# A helical minibinder against a cohesin domain-containing protein

The starting design was a 63-residue minibinder, modeled with three helices lying against its target, a cohesin domain-containing protein from Chloroflexota.

Target sequence: MSQTDSQGSITVEITPVDLAAASATIAFEVSLNTHSVDLSMDLAAAATLTTDTGRSVAALTWDAPKGGHHVSGKLIFPALVDGTPLLEGASQLTLMLTGIDAPERRFAWDLPF

Starting binder sequence: NKEEQEFRLLYEFFKDNEELARASLERNIKRFRREGGKSKSQFKLILYLIKVLIEIRKEKAKQ

Computed backbone of the complex, before any changes:
């Protein structure tokens, strides 16, 4: 289920976690690895989660240590968008990171996992 | 009531960490402004986060 993107100086690996239907949030484990830059960015400011049904949501939190060349953390999104489950009726889920040492990084999963 | 359910779920997520809720609110306001202030769903999320912070402070006042 993990997806990896290697652009610029940073390799990003994203794995969906905690996707239970009753959960208030949708969470991803994100690992950032680099040889050259200090990893202190706030991924929650850069992340959007979108479905093929056209629902889209910004992240709530990025729970991770700041700094270093190896950072792992949890990227957390709301499970509801304007009162409707984000994943309702969806067949594909896309996570987009913008401006993380690349203009855009896309990670996609078929649903249900 | 869908709006009450969405608020309640977000409250349960943030209730023990006021700083995290505040950071999330500030980040979402900045994104809303940067993106032109046109997303209704983003605006509603901001309103829910404000309600969450108010409720956290009310519950602290009872202690």
């Amino acid at each position: 289920m993990s997806q990896t993107d290697s652009q610029g100086s940073i390799t990003v690996e994203i794995t969906p976690v905690d996707l239970a239907a009753a959960s208030a949030t949708i969470a991803f484990e994100v690992s950032l690895n680099t040889h050259s830059v200090d990893l202190s960015m706030d991924l929650a400011a850069a992340a959007t989660l979108t479905t093929d049904t056209g629902r889209s949501v910004a992240a709530l939190t990025w729970d991770a240590p700041k700094g270093g060349h190896h950072v792992s953390g949890k990227l957390i999104f709301p499970a509801l968008v304007d009162g409707t489950p984000l994943l309702e009726g969806a067949s594909q889920l896309t996570l987009m990171l913008t401006g993380i040492d690349a203009p855009e990084r896309r990670f996609a999963w078929d649903l249900p996992f | 009531n869908k709006e009450e359910q969405e608020f309640r779920l977000l409250y349960e997520f943030f209730k023990d960490n006021e700083e995290l809720a505040r950071a999330s609110l500030e980040r979402n306001i900045k994104r809303f402004r940067r993106e032109g202030g046109k997303s209704k769903s983003q605006f509603k999320l901001i309103l829910y986060l404000i309600k969450v912070l108010i409720e956290i402070r009310k519950e602290k006042a009872k202690q």

Binder L10, F13, F14 and L45 gathered around the target's L60. The first helix also reached the target loop spanning L80 to G83, while the second offered R27 and R31 to the region from target D42 to T48.

All structures and binding effects here were computed, and none has been tested experimentally. Each trial changed the best design so far, which we call the template.

## Trial 1: K to Y at position 2, R to M at position 31

This pair of changes was strongly disfavored by the calculation, which found no reliable pose. In the template, binder K2 had rested on target G83, and R31 had hydrogen-bonded to target T48 and the backbone of A44 and A47. Methionine cannot replace those bonds, although the tyrosine may also have contributed.

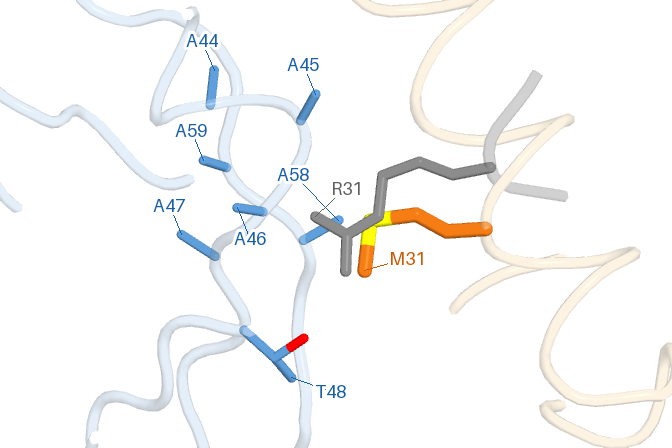
R to M at position 31 near target A44, A47 and T48, with the old side chain gray, the new one orange and target residues blue. Each close-up shows one of several predicted models, with close polar atoms joined by dashes; some don't hold up in repeat predictions, and the text doesn't count them.

## Trial 2: R to S at position 31

Serine here was predicted to be severely damaging, leaving the binder's placement uncertain. Losing R31 was therefore enough by itself. Serine is polar, but probably too short to reach the target backbone that arginine had bonded.

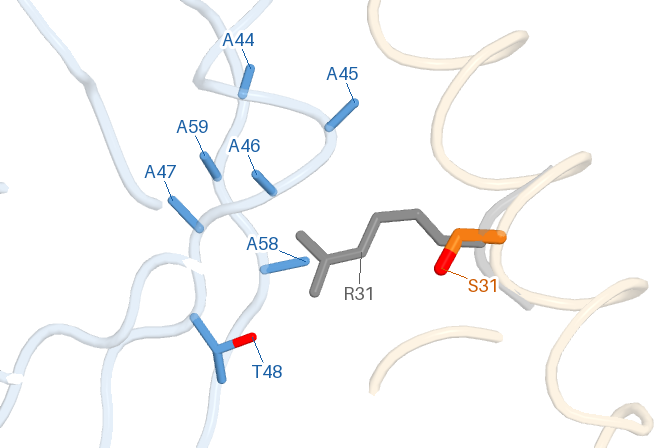
R to S at position 31, overlaid on the earlier pose near target A44, A47 and T48.

## Trial 3: L to A at position 9, L to K at position 20

Together these changes outperformed the template in silico and were carried forward. On the first helix, A9 kept contact with target A24 but gave up L80. On the second, K20 still lay against target T61 and added a salt bridge to D63. Binder F13 also gained contact with T61. The new charge pair was a plausible benefit, but neither change was tested alone.

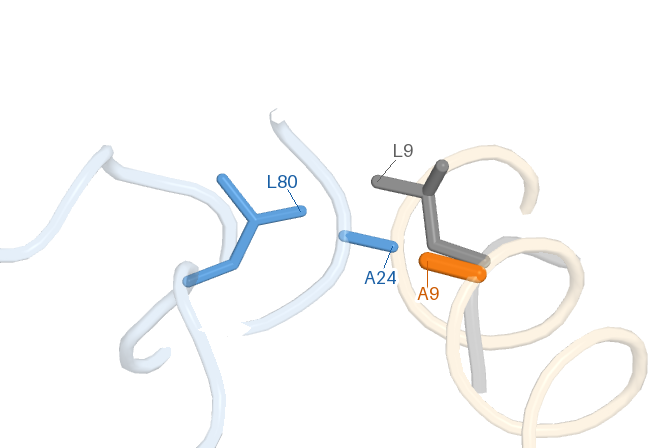
L to A at position 9, beside target A24 and L80.

## Trial 4: E to S at position 6

The serine was predicted to be tolerated, with no clear gain, so the template stayed. S6 kept the hydrogen bond to target G83's backbone but lost the packing on L80. Elsewhere, binder Y48 bonded to target D82, while binder E3 approached that like charge, and F13 and L45 lost contact with target T61 and P78, respectively. Gains and losses may have canceled.

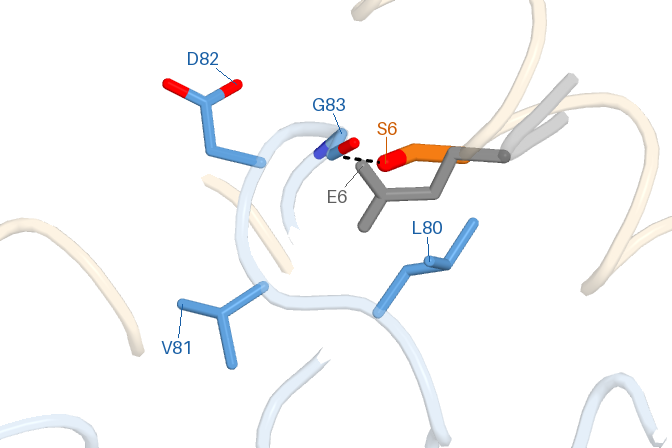
E to S at position 6, beside target L80 to G83.

## Trial 5: A to I at position 9

Isoleucine was expected to reduce affinity and was dropped. It retained target A24 and restored contact with L80, so the contacts did not explain the loss. More packing did not guarantee a better prediction.

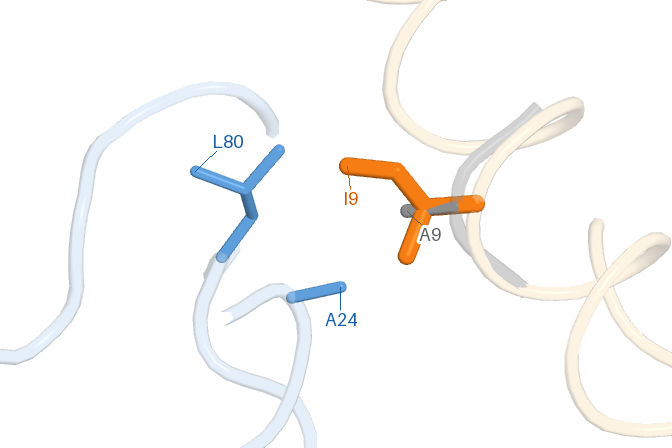
A to I at position 9, beside target A24 and L80.

## Trial 6: S to A at position 24, K to R at position 44

The calculation disfavored this combination. Binder R44 preserved the lysine's packing and salt bridge with target D82. Alanine at 24, however, had no hydroxyl to bond to target L60's backbone and only grazed that residue. The missing bond was the likelier cause, though it was not isolated.

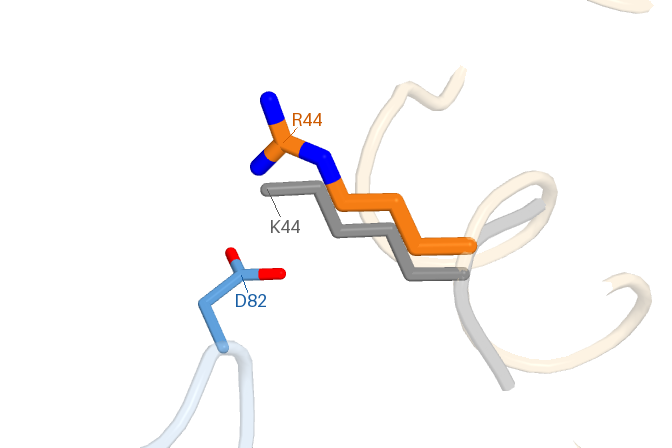
K to R at position 44, beside target D82.

## Trial 7: Q to K at position 5, F to W at position 13

These changes were expected to hurt badly, and no dependable pose emerged. Binder Q5 had only brushed target L80, whereas F13 had nestled among target T25, L60, T61 and I76. The larger tryptophan may have fitted that patch poorly, but the lysine could have shared the blame.

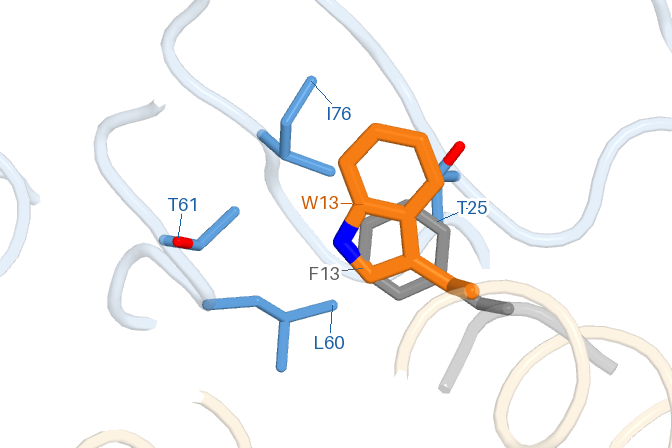
F to W at position 13, among target T25, L60, T61 and I76.

## Trial 8: R to Y at position 27, L to I at position 45

This variant underperformed by a wide margin in silico and could not be placed with confidence. Binder R27 had formed a salt bridge with target D42 and a hydrogen bond to L60's backbone, while binder L45 had touched target P78. Tyrosine removed the positive charge and isoleucine reshaped a greasy contact; either could have mattered.

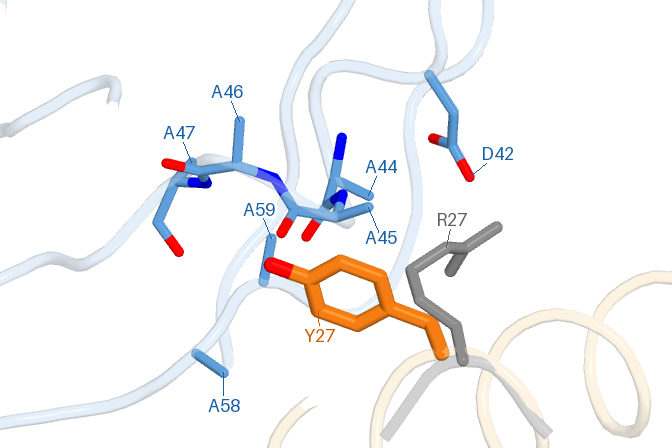
R to Y at position 27, overlaid on the earlier pose near target D42, A44 and A45.

## Trial 9: Q to I at position 42

This change was predicted to be advantageous and entered the template. On the third helix, glutamine had scarcely reached target A58, whereas isoleucine packed against it. A nonpolar side chain probably suited that methyl group better, even though binder A9 eased away from target A24.

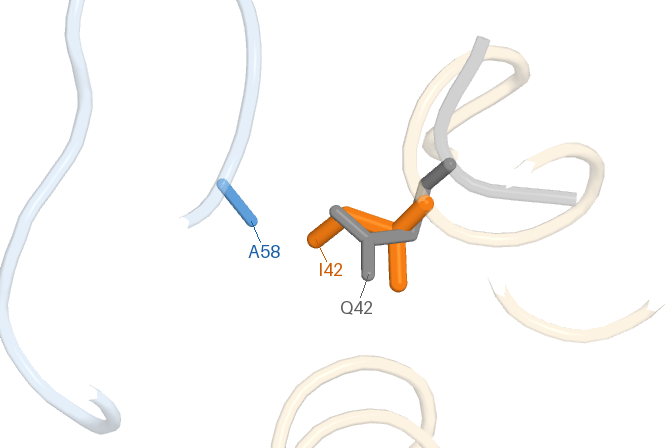
Q to I at position 42, beside target A58.

## Trial 10: L to A at position 10, R to K at position 34

A large drop in affinity was expected for this pair, whose pose was unresolved. Binder L10 had leaned on target L60, and R34 had bonded to target A45's backbone. Alanine offers less hydrophobic surface and lysine less reach, but their effects could not be separated.

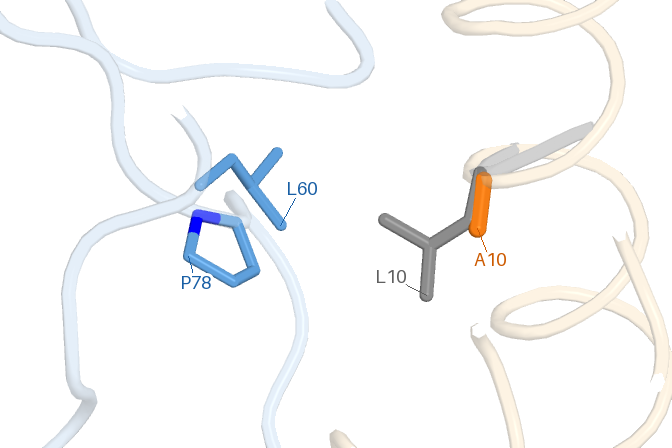
L to A at position 10, overlaid on the earlier pose near target L60 and P78.

## Trial 11: F to M at position 13

The calculation strongly disfavored methionine and gave no trustworthy pose. With F13 changed alone, hydrophobicity appeared insufficient. The patch formed by target T25, L60 and I76 seemed to suit phenylalanine's flat, rigid ring.

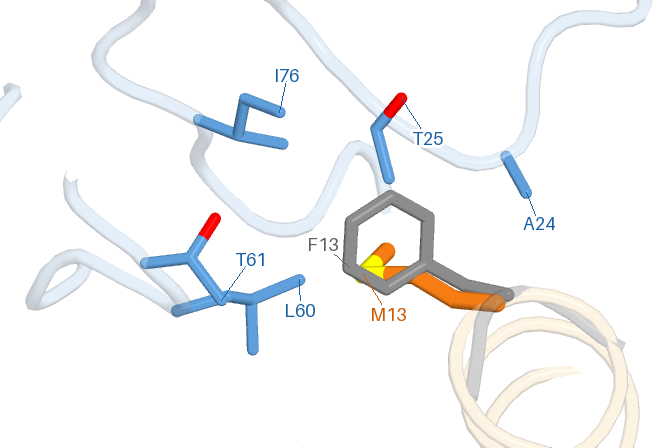
F to M at position 13, overlaid on the earlier pose near target T25, L60 and I76.

## Trial 12: L to Q at position 10, F to H at position 13

These substitutions underperformed in silico. The binder adopted a different pose, in which neither new residue touched the target consistently. Both predecessors had covered target L60, and making them polar probably undermined that hydrophobic cluster.

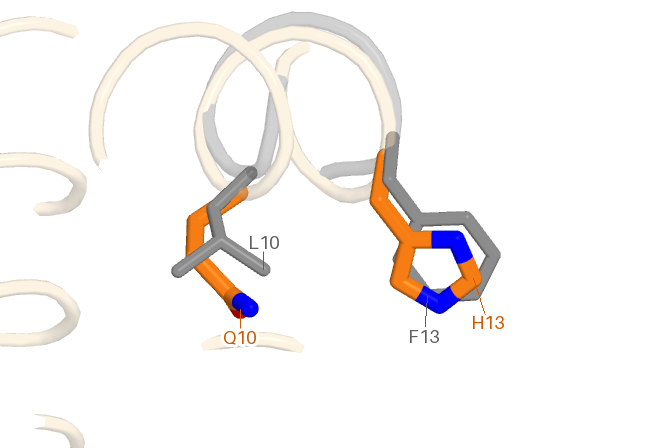
L to Q at position 10 and F to H at position 13, with the old binder overlaid on the new pose and no target residue near enough to draw.

## Trial 13: F to L at position 13, N to D at position 28

This pairing was expected to hurt. The pose again shifted, and neither new residue held a stable target contact. Leucine lacked the aromatic ring, and aspartate could not donate the hydrogen bond that binder N28 had likely given to target A59's backbone. Both were plausible causes.

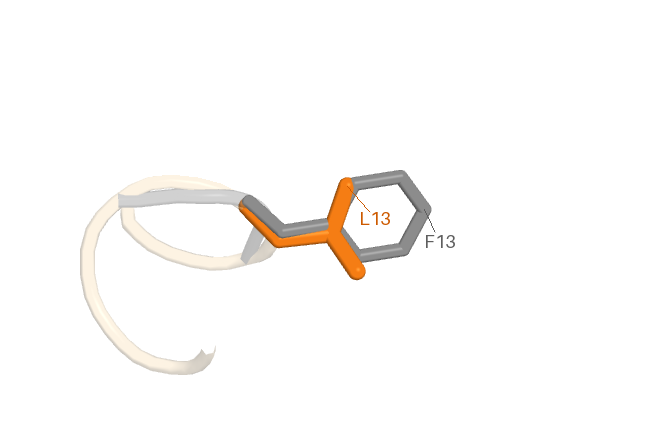
F to L at position 13, with the old binder overlaid on the new pose and no target residue near enough to draw.

## Trial 14: A to I at position 9, R to L at position 27

The combination was predicted to be highly damaging, with no convincing pose. Binder A9 had only skimmed target A24 and L80, and isoleucine there had already been disfavored on an earlier template. The steeper fall suggested an added cost from losing R27's bonds to target D42 and L60.

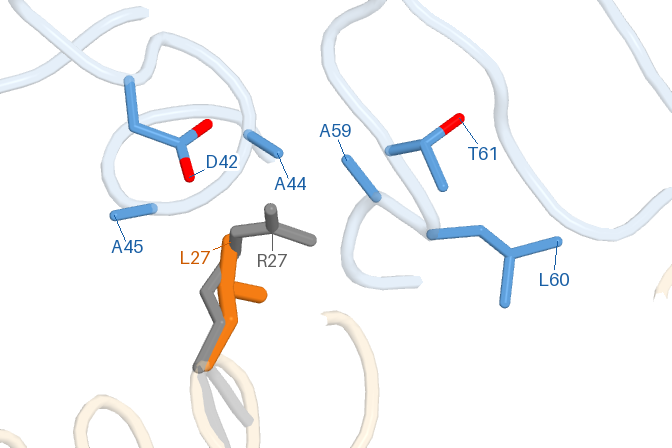
R to L at position 27, near target D42, A44, A45 and L60.

## Trial 15: K to A at position 20, I to Y at position 42

In silico, this design underperformed sharply and had no settled placement. Alanine could not keep binder K20's salt bridge to target D63, and tyrosine may have been too bulky where I42 had met target A58. Neither explanation was tested separately.

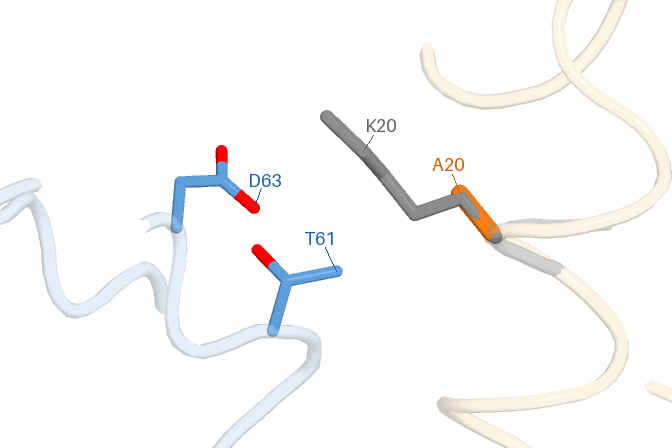
K to A at position 20, overlaid on the earlier pose near target T61 and D63.

## Trial 16: R to L at position 31

Leucine was expected to reduce affinity greatly, and the pose became uncertain. Its side chain could not reproduce binder R31's hydrogen bonds to target T48 and the backbone of A47. Taken with serine and methionine, this suggested a need for both length and hydrogen-bond donors.

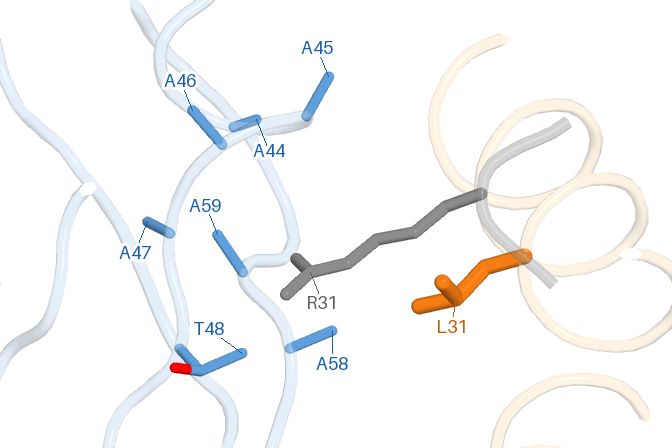
R to L at position 31, near target A47 and T48.

## Trial 17: Q to E at position 5, E to S at position 6

The calculation favored this pair, and it became the template. Binder E5 made only light contact with target L80 and G83, where Q5 had packed on L80. S6 kept the bond to target G83's backbone but lost L80 and the bond to D82's backbone, while binder Y48 gained a bond to D82.

Serine alone had been neutral on an earlier template, so E5 or the altered background may have mattered. The contacts offered no clear explanation.

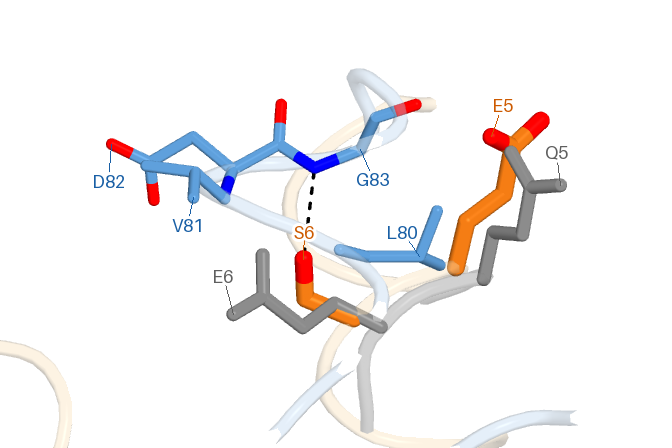
Q to E at position 5 and E to S at position 6, beside target L80 to G83.

## Trial 18: S to N at position 6

Asparagine was expected to enhance affinity and was kept. Where serine had bonded only to target G83's backbone, N6 also bonded to D82's backbone and packed along L80, D82 and G83. Binder S41 gained a bond to target S56's backbone as well. The neutral amide plausibly gripped the loop as glutamate had, without placing a negative charge beside target D82.

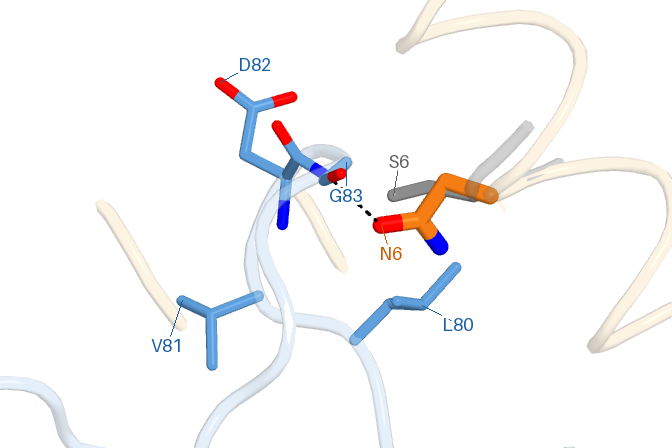
S to N at position 6, beside target L80 to G83.

## The final design and what the target wants

The design from trial 18 was the best overall, far outperforming the start in silico with a confidently modeled interface. It carried the new residues E5, N6, A9, K20 and I42.

Final binder sequence: NKEEENFRALYEFFKDNEEKARASLERNIKRFRREGGKSKSIFKLILYLIKVLIEIRKEKAKQ

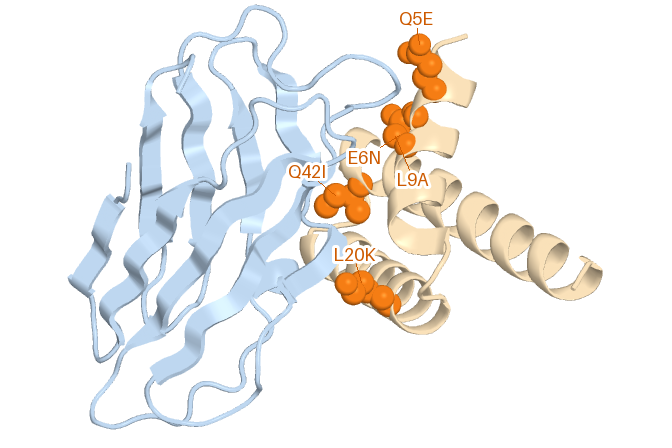
The final complex, with the target pale blue, the binder pale orange and side chains that differ from the start as orange spheres.

The predictions favored a hydrophobic center on target L60, supplied by binder L10, F13, F14 and L45, with I42 against target A58. Around it they favored long hydrogen-bond donors, most clearly binder R31 at target A47 and T48, and a neutral amide at position 6 for the loop at target D82 and G83.

Binder K20, R27 and K44 paired with the target's acidic D63, D42 and D82, respectively, while binder S24, N28 and R34 bonded to target backbone. Evidence for keeping these was less direct, because they were only changed in combination.

Above all, the predictions argued against replacing R31 or F13, even when the substitute for F13 remained hydrophobic. They also disfavored isoleucine over alanine at position 9, despite its added packing.